Side-chain swaps in a nanobody designed against a LAGLIDADG homing endonuclease

The target was a LAGLIDADG homing endonuclease domain-containing protein from Sulfurihydrogenibium, possibly a single domain of it. The site was a largely helical surface, with charged side chains surrounding a less polar patch. All structures and binding effects described here were computed, and none was measured.

Target sequence: MEEKQALLFYTAGLFDSGGKISFRKDQRSKTSIYLHITLKAKSQDALKPIKETFGGSLRKNRKKVYLTLTHKKARDFLKTIKDYTVSSREEIENALKLFEVKFSNQFEKERRKKVLKDVVKEFKNTKVKHGRSSVRKFVEG

Starting nanobody (the binder): QVQLQESGGGLVQPGGSLRLSCAASGSISSIPILGWYRQPPGKQREWVATITSYGRTTYADSVKGRFAISRDNAKNTVYLQMNDLKPEDTAVYYCNAYQYGKDSWGQGTQVTVSS

In silico complex, binder last:
């Protein structure tokens, strides 16, 4: 197996087992959200190859290490690993769709707000099958 | 898709050195995985070296310690420094970029190591 494929299958497997996707509210803007993903592992060594490939920030508590990617880095990560995932494909596709709506110049301000609400509902429905989504707080707030 | 163009191949004696270049048509700074592959005469293409966007490098065992991959994001160029060349290194060398689930390949550059 080529080194590239080994890295991508490893990364996608780790994401399938415990990766999290959320859209978080920018504290400085009521209408701004950003894409946020985390990967977790028991050691930094498990996340180091991923950080060296995609970047991001490491943090550690007593039991786990977390790698966080946000904004465009998170989008690029999801695009790159999507086809290597087994269980996360739909969640990734919905997150990428929401990202594109957020940064599109195709919509006037009010139409964009309506489209974002519809996409967020779809994402929350997907997330309910696989876990809780923080995007619900943004829409309901 | 990014377009890739290799250069720097040629004929060299055993023990010699060559530096291959791969020019990209656009920015490489956000391309997560760049690499070099080679196809020896009559054999399948094989992996040589990989460099990631945040500096991880890896090498096939057959070239470890002799080859060095690097990237210059300002020039949108990937390099392969090949030292202590051997006849077994004779191949067409290809540059590769992997981004958004897709491979892009260059046209290849011939390296021939012969007495």
């Amino acid at each position: 197996m080529e080194e590239k494929q080994a890295l991508l299958f490893y990364t996608a497997g780790l994401f399938d087992s415990g990766g999290k996707i959320s859209f978080r509210k920018d504290q400085r803007s009521k209408t701004s959200i950003y894409l946020h993903i985390t990967l977790k592992a028991k050691s930094q060594d498990a996340l180091k190859p991923i950080k060296e490939t995609f970047g991001g920030s490491l943090r550690k508590n007593r039991k786990k290490v977390y790698l966080t990617l946000t904004h465009k880095k998170a989008r690029d990560f999801l695009k790159t690993i999507k086809d290597y995932t087994v269980s996360s494909r739909e969640e990734i596709e919905n997150a990428l769709k929401l990202f594109e709506v957020k940064f599109s110049n195709q919509f006037e301000k009010e139409r964009r707000k309506k489209v974002l609400k519809d996409v967020v509902k779809e994402f929350k429905n997907t997330k309910v099958k696989h876990g809780r989504s923080s995007v619900r707080k943004f829409v309901e707030g | 898709q990014v377009q890739l163009q290799e250069s720097g191949g040629g004929l060299v004696q055993p023990g010699g050195s060559l530096r291959l270049s791969c020019a990209a048509s656009g920015s490489i700074s956000s391309i997560p995985i760049l690499g070099w592959y080679r196809q020896p005469p009559g054999k399948q293409r094989e992996w040589v070296a990989t460099i990631t966007s945040y500096g991880r490098t890896t090498y096939a065992d057959s070239v470890k310690g002799r080859f060095a991959i690097s990237r210059d994001n300002a020039k949108n160029t990937v390099y392969l420094q090949m030292n202590d060349l051997k006849p077994e290194d004779t191949a067409v060398y290809y540059c590769n970029a992997y981004q958004y689930g897709k491979d892009s390949w260059g046209q290849g550059t011939q390296v021939t190591v012969s007495s």

Residues were numbered sequentially along each chain, not by an antibody scheme. In the starting model, the binder's CDR1 lay against target K4, L8, T53 and F54, and its CDR2 met target E3, P49, E52 to G55 and K73. CDR3 reached target K4, L8, D76, K79 and T80, while the binder's framework residues Y37 and W47 met target E2 and E3. Every swap below was in the binder.

Trial 1 made the swaps P32S in CDR1 and R56W in CDR2, and predicted affinity fell sharply. P32 had packed against target F54, while R56 had rested on target P49 and E52 and formed a salt bridge with the latter. Serine offers less nonpolar surface than proline, and tryptophan cannot supply an ion pair. Either could have mattered, but the variant had no reliable bound model to inspect.

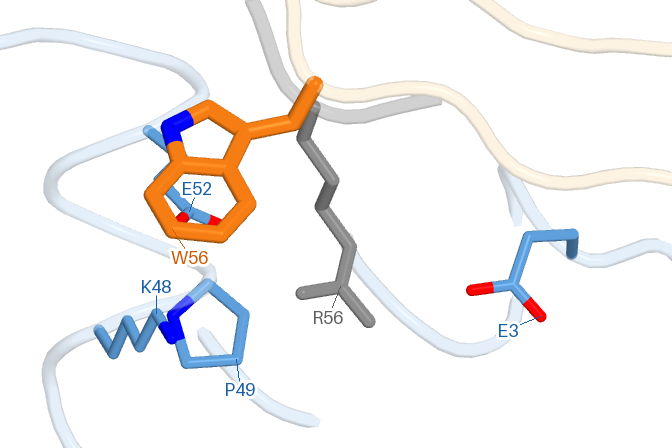
R56W overlaid on the earlier pose near target E3, P49 and E52, with the old side chain gray, the new one orange and target residues blue. Each close-up shows one of several predicted models, with close polar atoms joined by dashes; the text counts only contacts that most of the models share.

Trial 2 combined G101L and D103E in CDR3, for a large predicted loss. G101 had only grazed target K79 and T80, and D103 had formed a salt bridge with target K4. The new contacts could not be established. Glutamate keeps the charge but holds it farther out, and leucine adds bulk while restricting the backbone, so altered loop geometry was a possible cause.

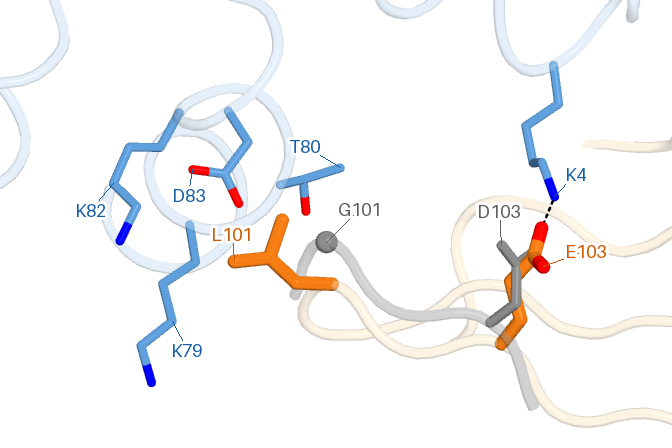
G101L and D103E near target K4, K79 and T80.

In trial 3, Y54S in CDR2 and Y100M in CDR3 were predicted to weaken binding greatly. Y54 had lain across target E52, T53, F54 and G55, with a backbone-to-backbone hydrogen bond to E52 and another hydrogen bond to K73. Y100 had packed against target D76 and K79. No dependable pose emerged, and serine was plausibly too small to cover the surface beneath Y54.

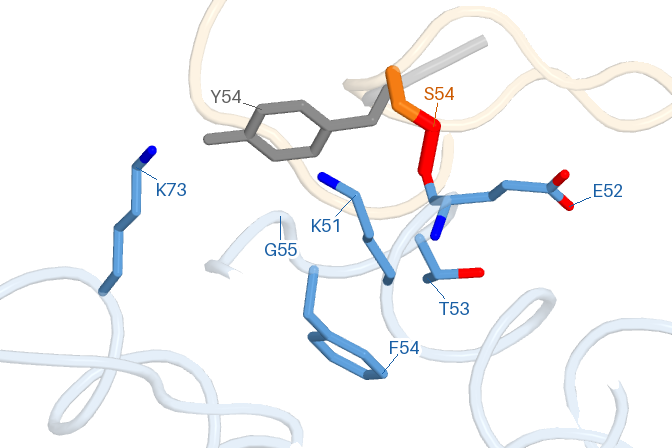
Y54S beside target E52 to G55 and K73.

Trial 4 introduced P32A and D103A, and predicted affinity dropped steeply. Alanine lacks both the proline ring that had met target F54 and the charge that had paired with target K4. With no trustworthy pose, the effects could not be separated.

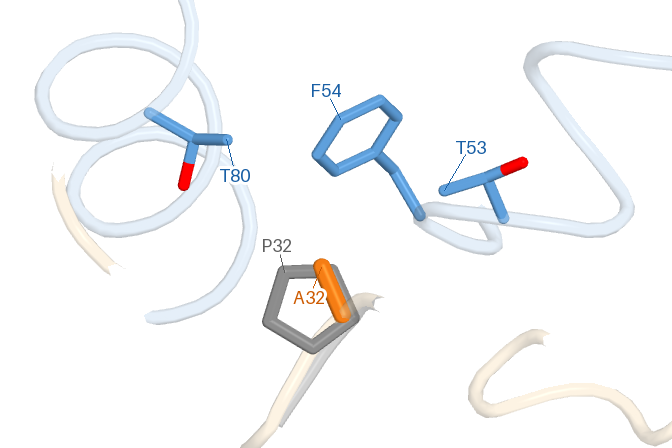
P32A overlaid on the earlier pose near target T53, F54 and T80.

Trial 5 joined Y54S and T58H in CDR2 with G101D in CDR3, giving a large predicted loss. The ring over target E52 to G55 was again removed, a bulkier residue replaced the threonine against target E3, and a charge was added near target K79. The variant could not be placed with confidence. Y54S was shared with trial 3, which made it a suspect without isolating it.

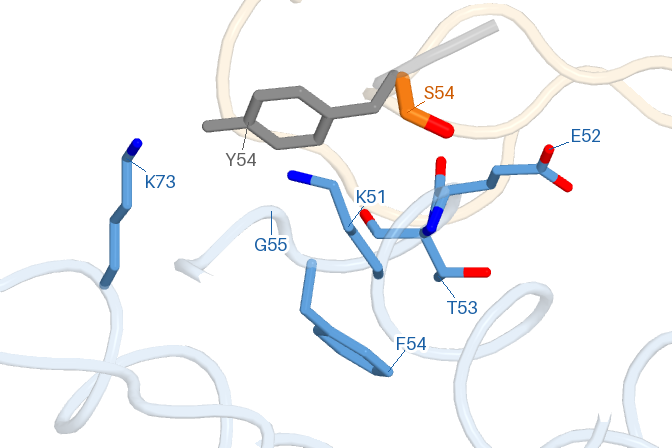
Y54S overlaid on the earlier pose beside target E52 to G55 and K73.

The CDR3 swaps Y98K and D103P, in trial 6, were predicted to weaken binding severely. Y98 had packed against target K4, L8 and T80. Although no credible pose was found, the chemistry suggested a mismatch: a positive charge would replace a ring beside target K4 and the nonpolar L8, just as the acidic partner of K4 was removed.

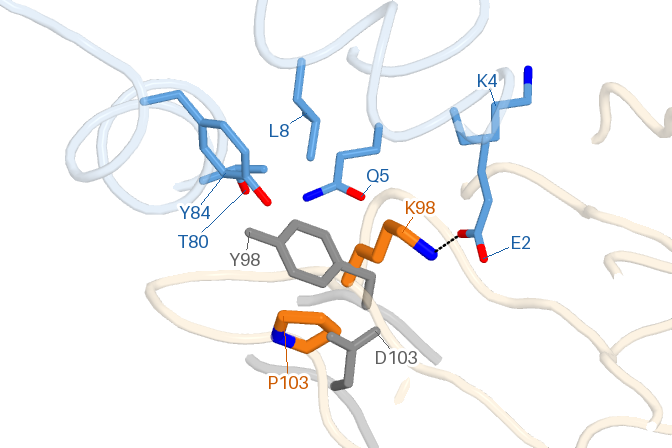
Y98K and D103P near target K4, L8 and T80.

Trial 7 tested Y54D with Y100N, and predicted affinity fell a long way. Small polar side chains replaced the rings that had met target E52 to G55 and target D76 and K79. Aspartate would also bring negative charge near target E52, though the pose was too uncertain to confirm any repulsion.

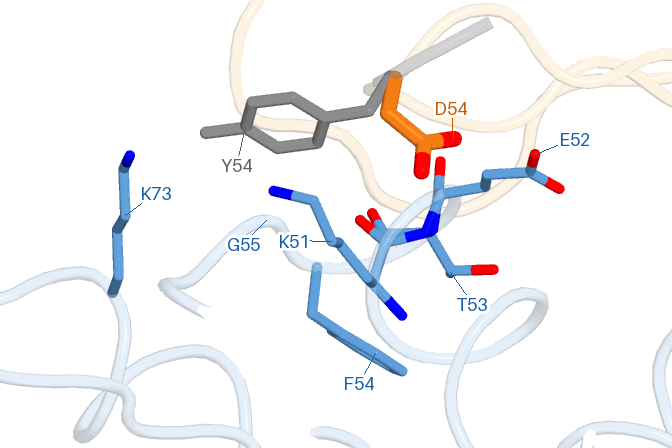
Y54D overlaid on the earlier pose beside target E52 to G55 and K73.

For trial 8, R56L, Y100W and G101S together produced a large predicted loss, again without a reliable pose. Leucine could not reproduce the salt bridge from R56 to target E52, and the other swaps added bulk where CDR3 had approached target D76, K79 and T80. Their separate contributions remained unknown.

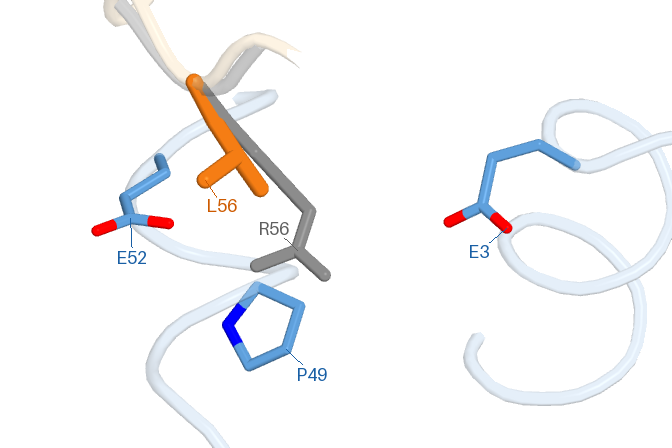
R56L overlaid on the earlier pose near target E3, P49 and E52.

Trial 9 paired S30R in CDR1 with G55P in CDR2, and binding was predicted to weaken greatly. S30 had made no steady contact, and the arginine only brushed target E52, while the proline lost the glycine's faint contact with that residue. Elsewhere, the hydrogen bonds from binder S53 to the target T53 backbone and from binder Y54 to target K73 disappeared, as did the packing of binder Y98 on target T80. Proline may have distorted a CDR2 turn that relied on glycine's flexibility.

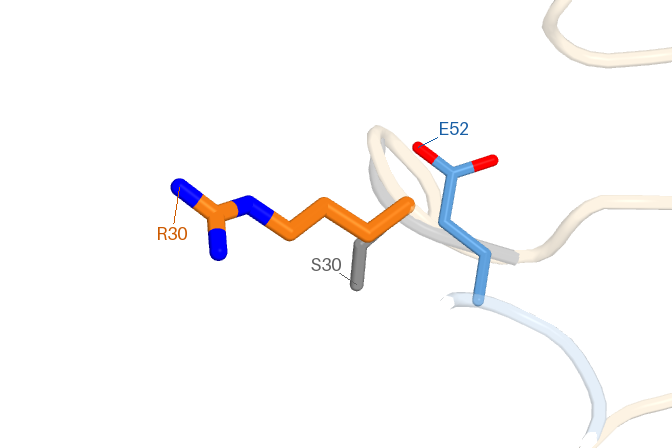
S30R near target E52, with the old binder overlaid on the new pose.

Trial 10 made S53G and Y54F in CDR2, and predicted affinity rose. Glycine gave up the serine's hydrogen bond to the target T53 backbone and only skimmed target E52 and T53. Phenylalanine lost the bond to target K73 but kept the packing over E52 to G55 and the backbone bond to E52. The ring thus appeared to matter more than its hydroxyl, although the contacts did not explain the gain. This became the best design so far.

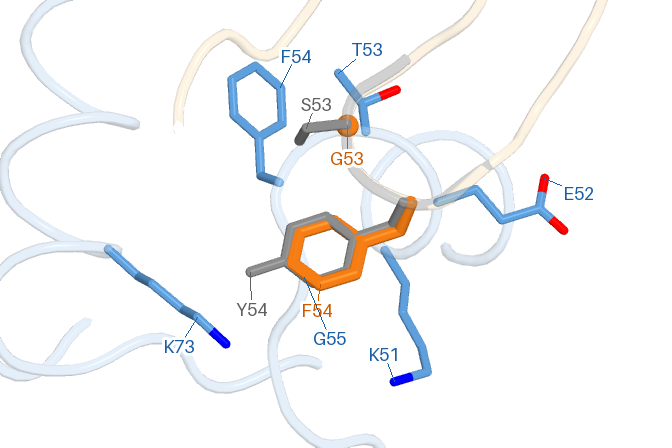
Y54F and S53G beside target E52 to G55 and K73.

Trial 11 applied R56Y and Y100S to that design, for a large predicted loss. Tyrosine lacks the charge with which R56 had engaged target E52, and serine offers little surface to target D76 and K79. No convincing pose remained to show which mattered more.

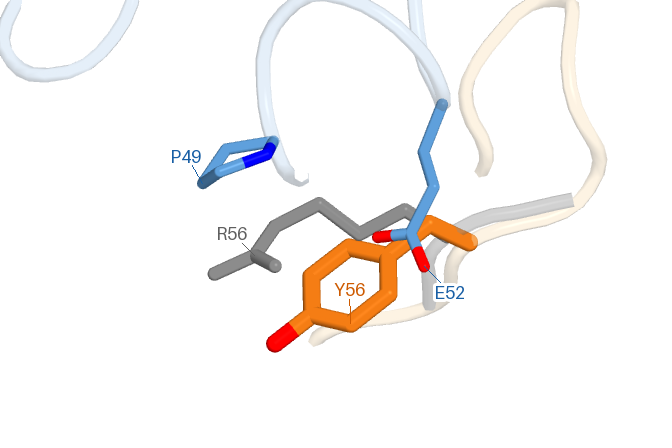
R56Y overlaid on the earlier pose near target P49 and E52.

In trial 12, F54Y and Y100N were predicted to strengthen binding. The restored tyrosine kept the ring's packing and regained the hydrogen bond to target K73. N100 no longer packed against target D76, but stayed against K79 and added a backbone hydrogen bond to T80. Either new bond could have helped. Y100N had also appeared in trial 7, so that loss now pointed more toward Y54D, although the backgrounds differed. The variant became the best design so far, differing from the start by S53G and Y100N.

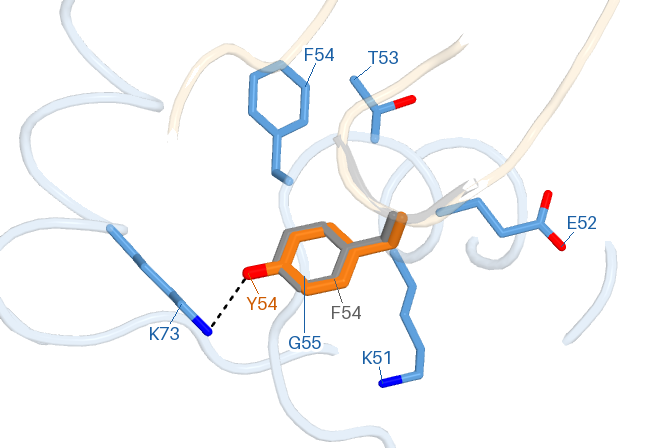
F54Y beside target E52 to G55 and K73.

Trial 13 combined T50P in CDR2 with Y98K, and predicted affinity plunged. T50 had made no steady target contact, but proline could have disturbed the strand leading into the loop. Lysine again replaced the ring against target K4, L8 and T80. As in trial 6, no reliable pose was obtained.

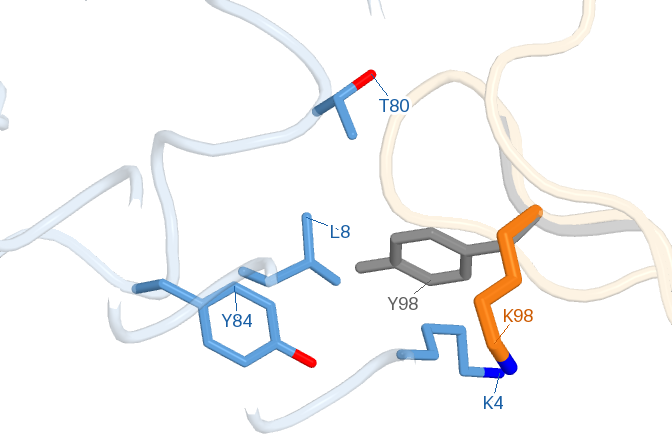
Y98K overlaid on the earlier pose near target K4, L8, T80 and Y84.

Trial 14 introduced I33P in CDR1 with N96L and Y98F in CDR3, and these were predicted to weaken binding greatly. I33 and Y98 had both packed against target K4 and L8, while N96 had scarcely reached K4. The new contacts were uncertain. Phenylalanine preserves the ring, so the less conservative swaps at 33 and 96 seemed likelier causes.

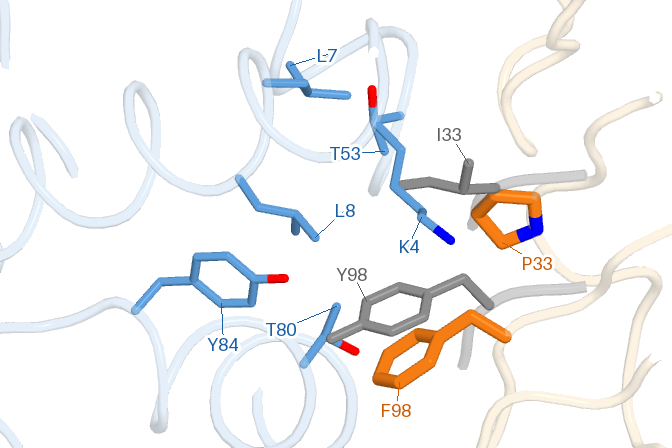
Y98F and I33P overlaid on the earlier pose near target K4, L8, T53 and T80.

Trial 15 brought together T58G, Y98F and N100D, and the result was a predicted gain. F98 kept the packing on target K4, L8 and T80 and also reached Y84, suggesting that this patch suited a fully nonpolar ring. D100 lost the backbone bond to target T80 but formed a salt bridge with K79, while sitting close to the like-charged D76. G58 no longer touched target E3, but binder T50 now packed against it and binder W47 gained contact with target E2, perhaps because the smaller residue allowed a closer approach. No single swap could be credited, and all were carried into the best design so far.

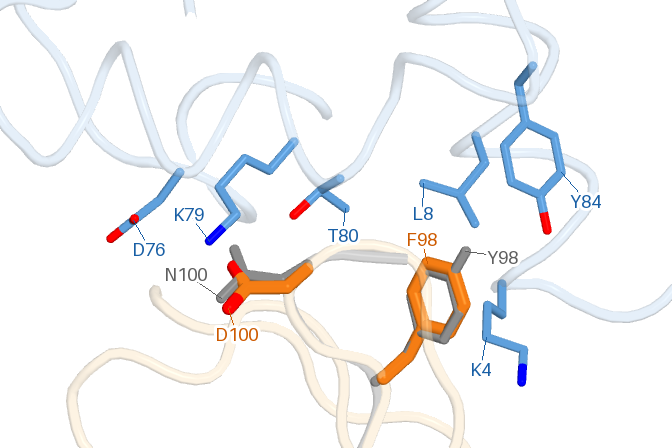
Y98F and N100D near target K4, L8, D76, K79, T80 and Y84.

With R56H and D100Y in trial 16, predicted affinity fell sharply. R56 had by then formed salt bridges with target E3 and E52 and packed against P49 and E52. The shorter, mostly neutral histidine managed only a hydrogen bond to E3 and packing on E52. Y100 packed against target D76 and K79 and made a backbone bond to T80, but could not pair with the charge of K79. The vanished ion pairs probably outweighed these contacts.

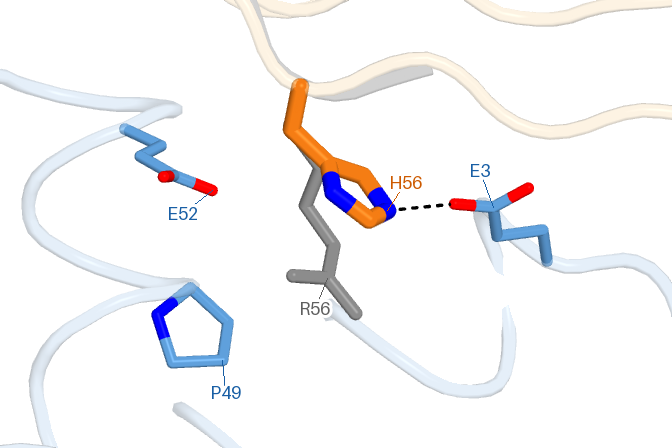
R56H near target E3, P49 and E52.

Trial 17 made G53S, Y54Q and G58T in CDR2, giving a large predicted loss. S53 regained its bond to the target T53 backbone, and T58 packed against and hydrogen-bonded to target E3. Q54 still lay over target E52 to G55 but lost the bonds to the E52 backbone and K73. Binder I33 also lost contact with target L8, and binder W47 with target E2 and E3. The new hydrogen bonds apparently could not offset a poorer overall fit.

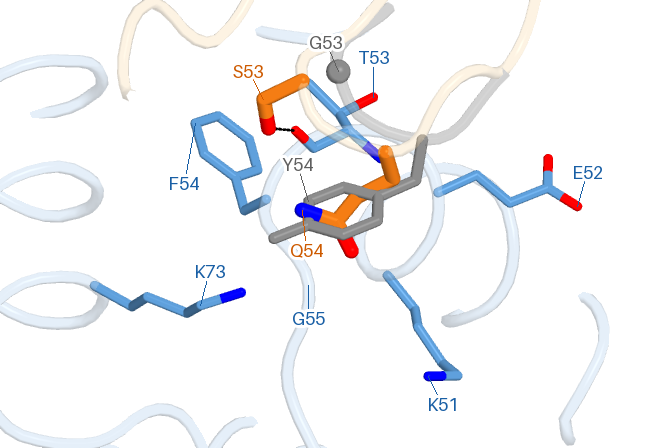
Y54Q and G53S beside target E52 to G55 and K73.

In trial 18, the CDR2 swaps T52N and R56K were predicted to weaken binding severely, and no dependable pose emerged. T52 had hydrogen-bonded to the target E52 backbone and packed against T53, a fit that asparagine might not reproduce. Lysine kept the positive charge but lacked the broad guanidinium group with which R56 had bridged target E3 and E52.

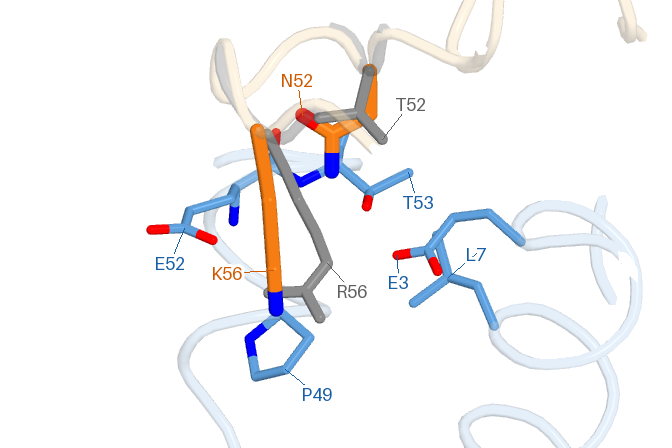
R56K and T52N overlaid on the earlier pose near target E3, P49, E52 and T53.

The best design overall came from trial 15 and differed from the start by S53G, T58G, Y98F and Y100D. Its interface was modelled with confidence, and its predicted binding was far stronger than that of the starting nanobody.

Final sequence: QVQLQESGGGLVQPGGSLRLSCAASGSISSIPILGWYRQPPGKQREWVATITGYGRTGYADSVKGRFAISRDNAKNTVYLQMNDLKPEDTAVYYCNAFQDGKDSWGQGTQVTVSS

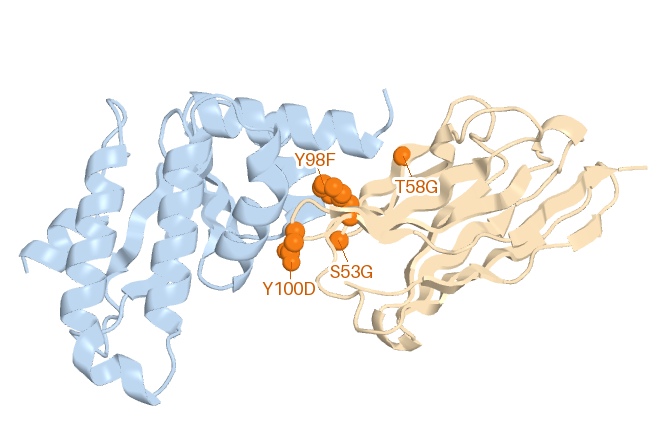
The final complex, with the target pale blue, the binder pale orange and side chains that differ from the start as orange spheres.

Because swaps were always made in combination, the preferences at individual positions remained inferences. The predictions favored an aromatic ring at binder position 54, lying over target E52 to G55, and another at 98, against target K4, L8, T80 and Y84. Around these they favored matched charges: binder R56 between target E3 and E52, binder D103 at target K4, and binder D100 at target K79, although asparagine also served at 100. Binder P32, I33, Y37, W47 and T52 supplied supporting contacts, and glycine at 53 and 58 accompanied predicted gains despite making little contact itself. The predictions disfavored variants with a nonaromatic residue at 54, lysine at 98, a new proline, or any tested replacement of binder P32, R56, G101 or D103, even one that kept the charge.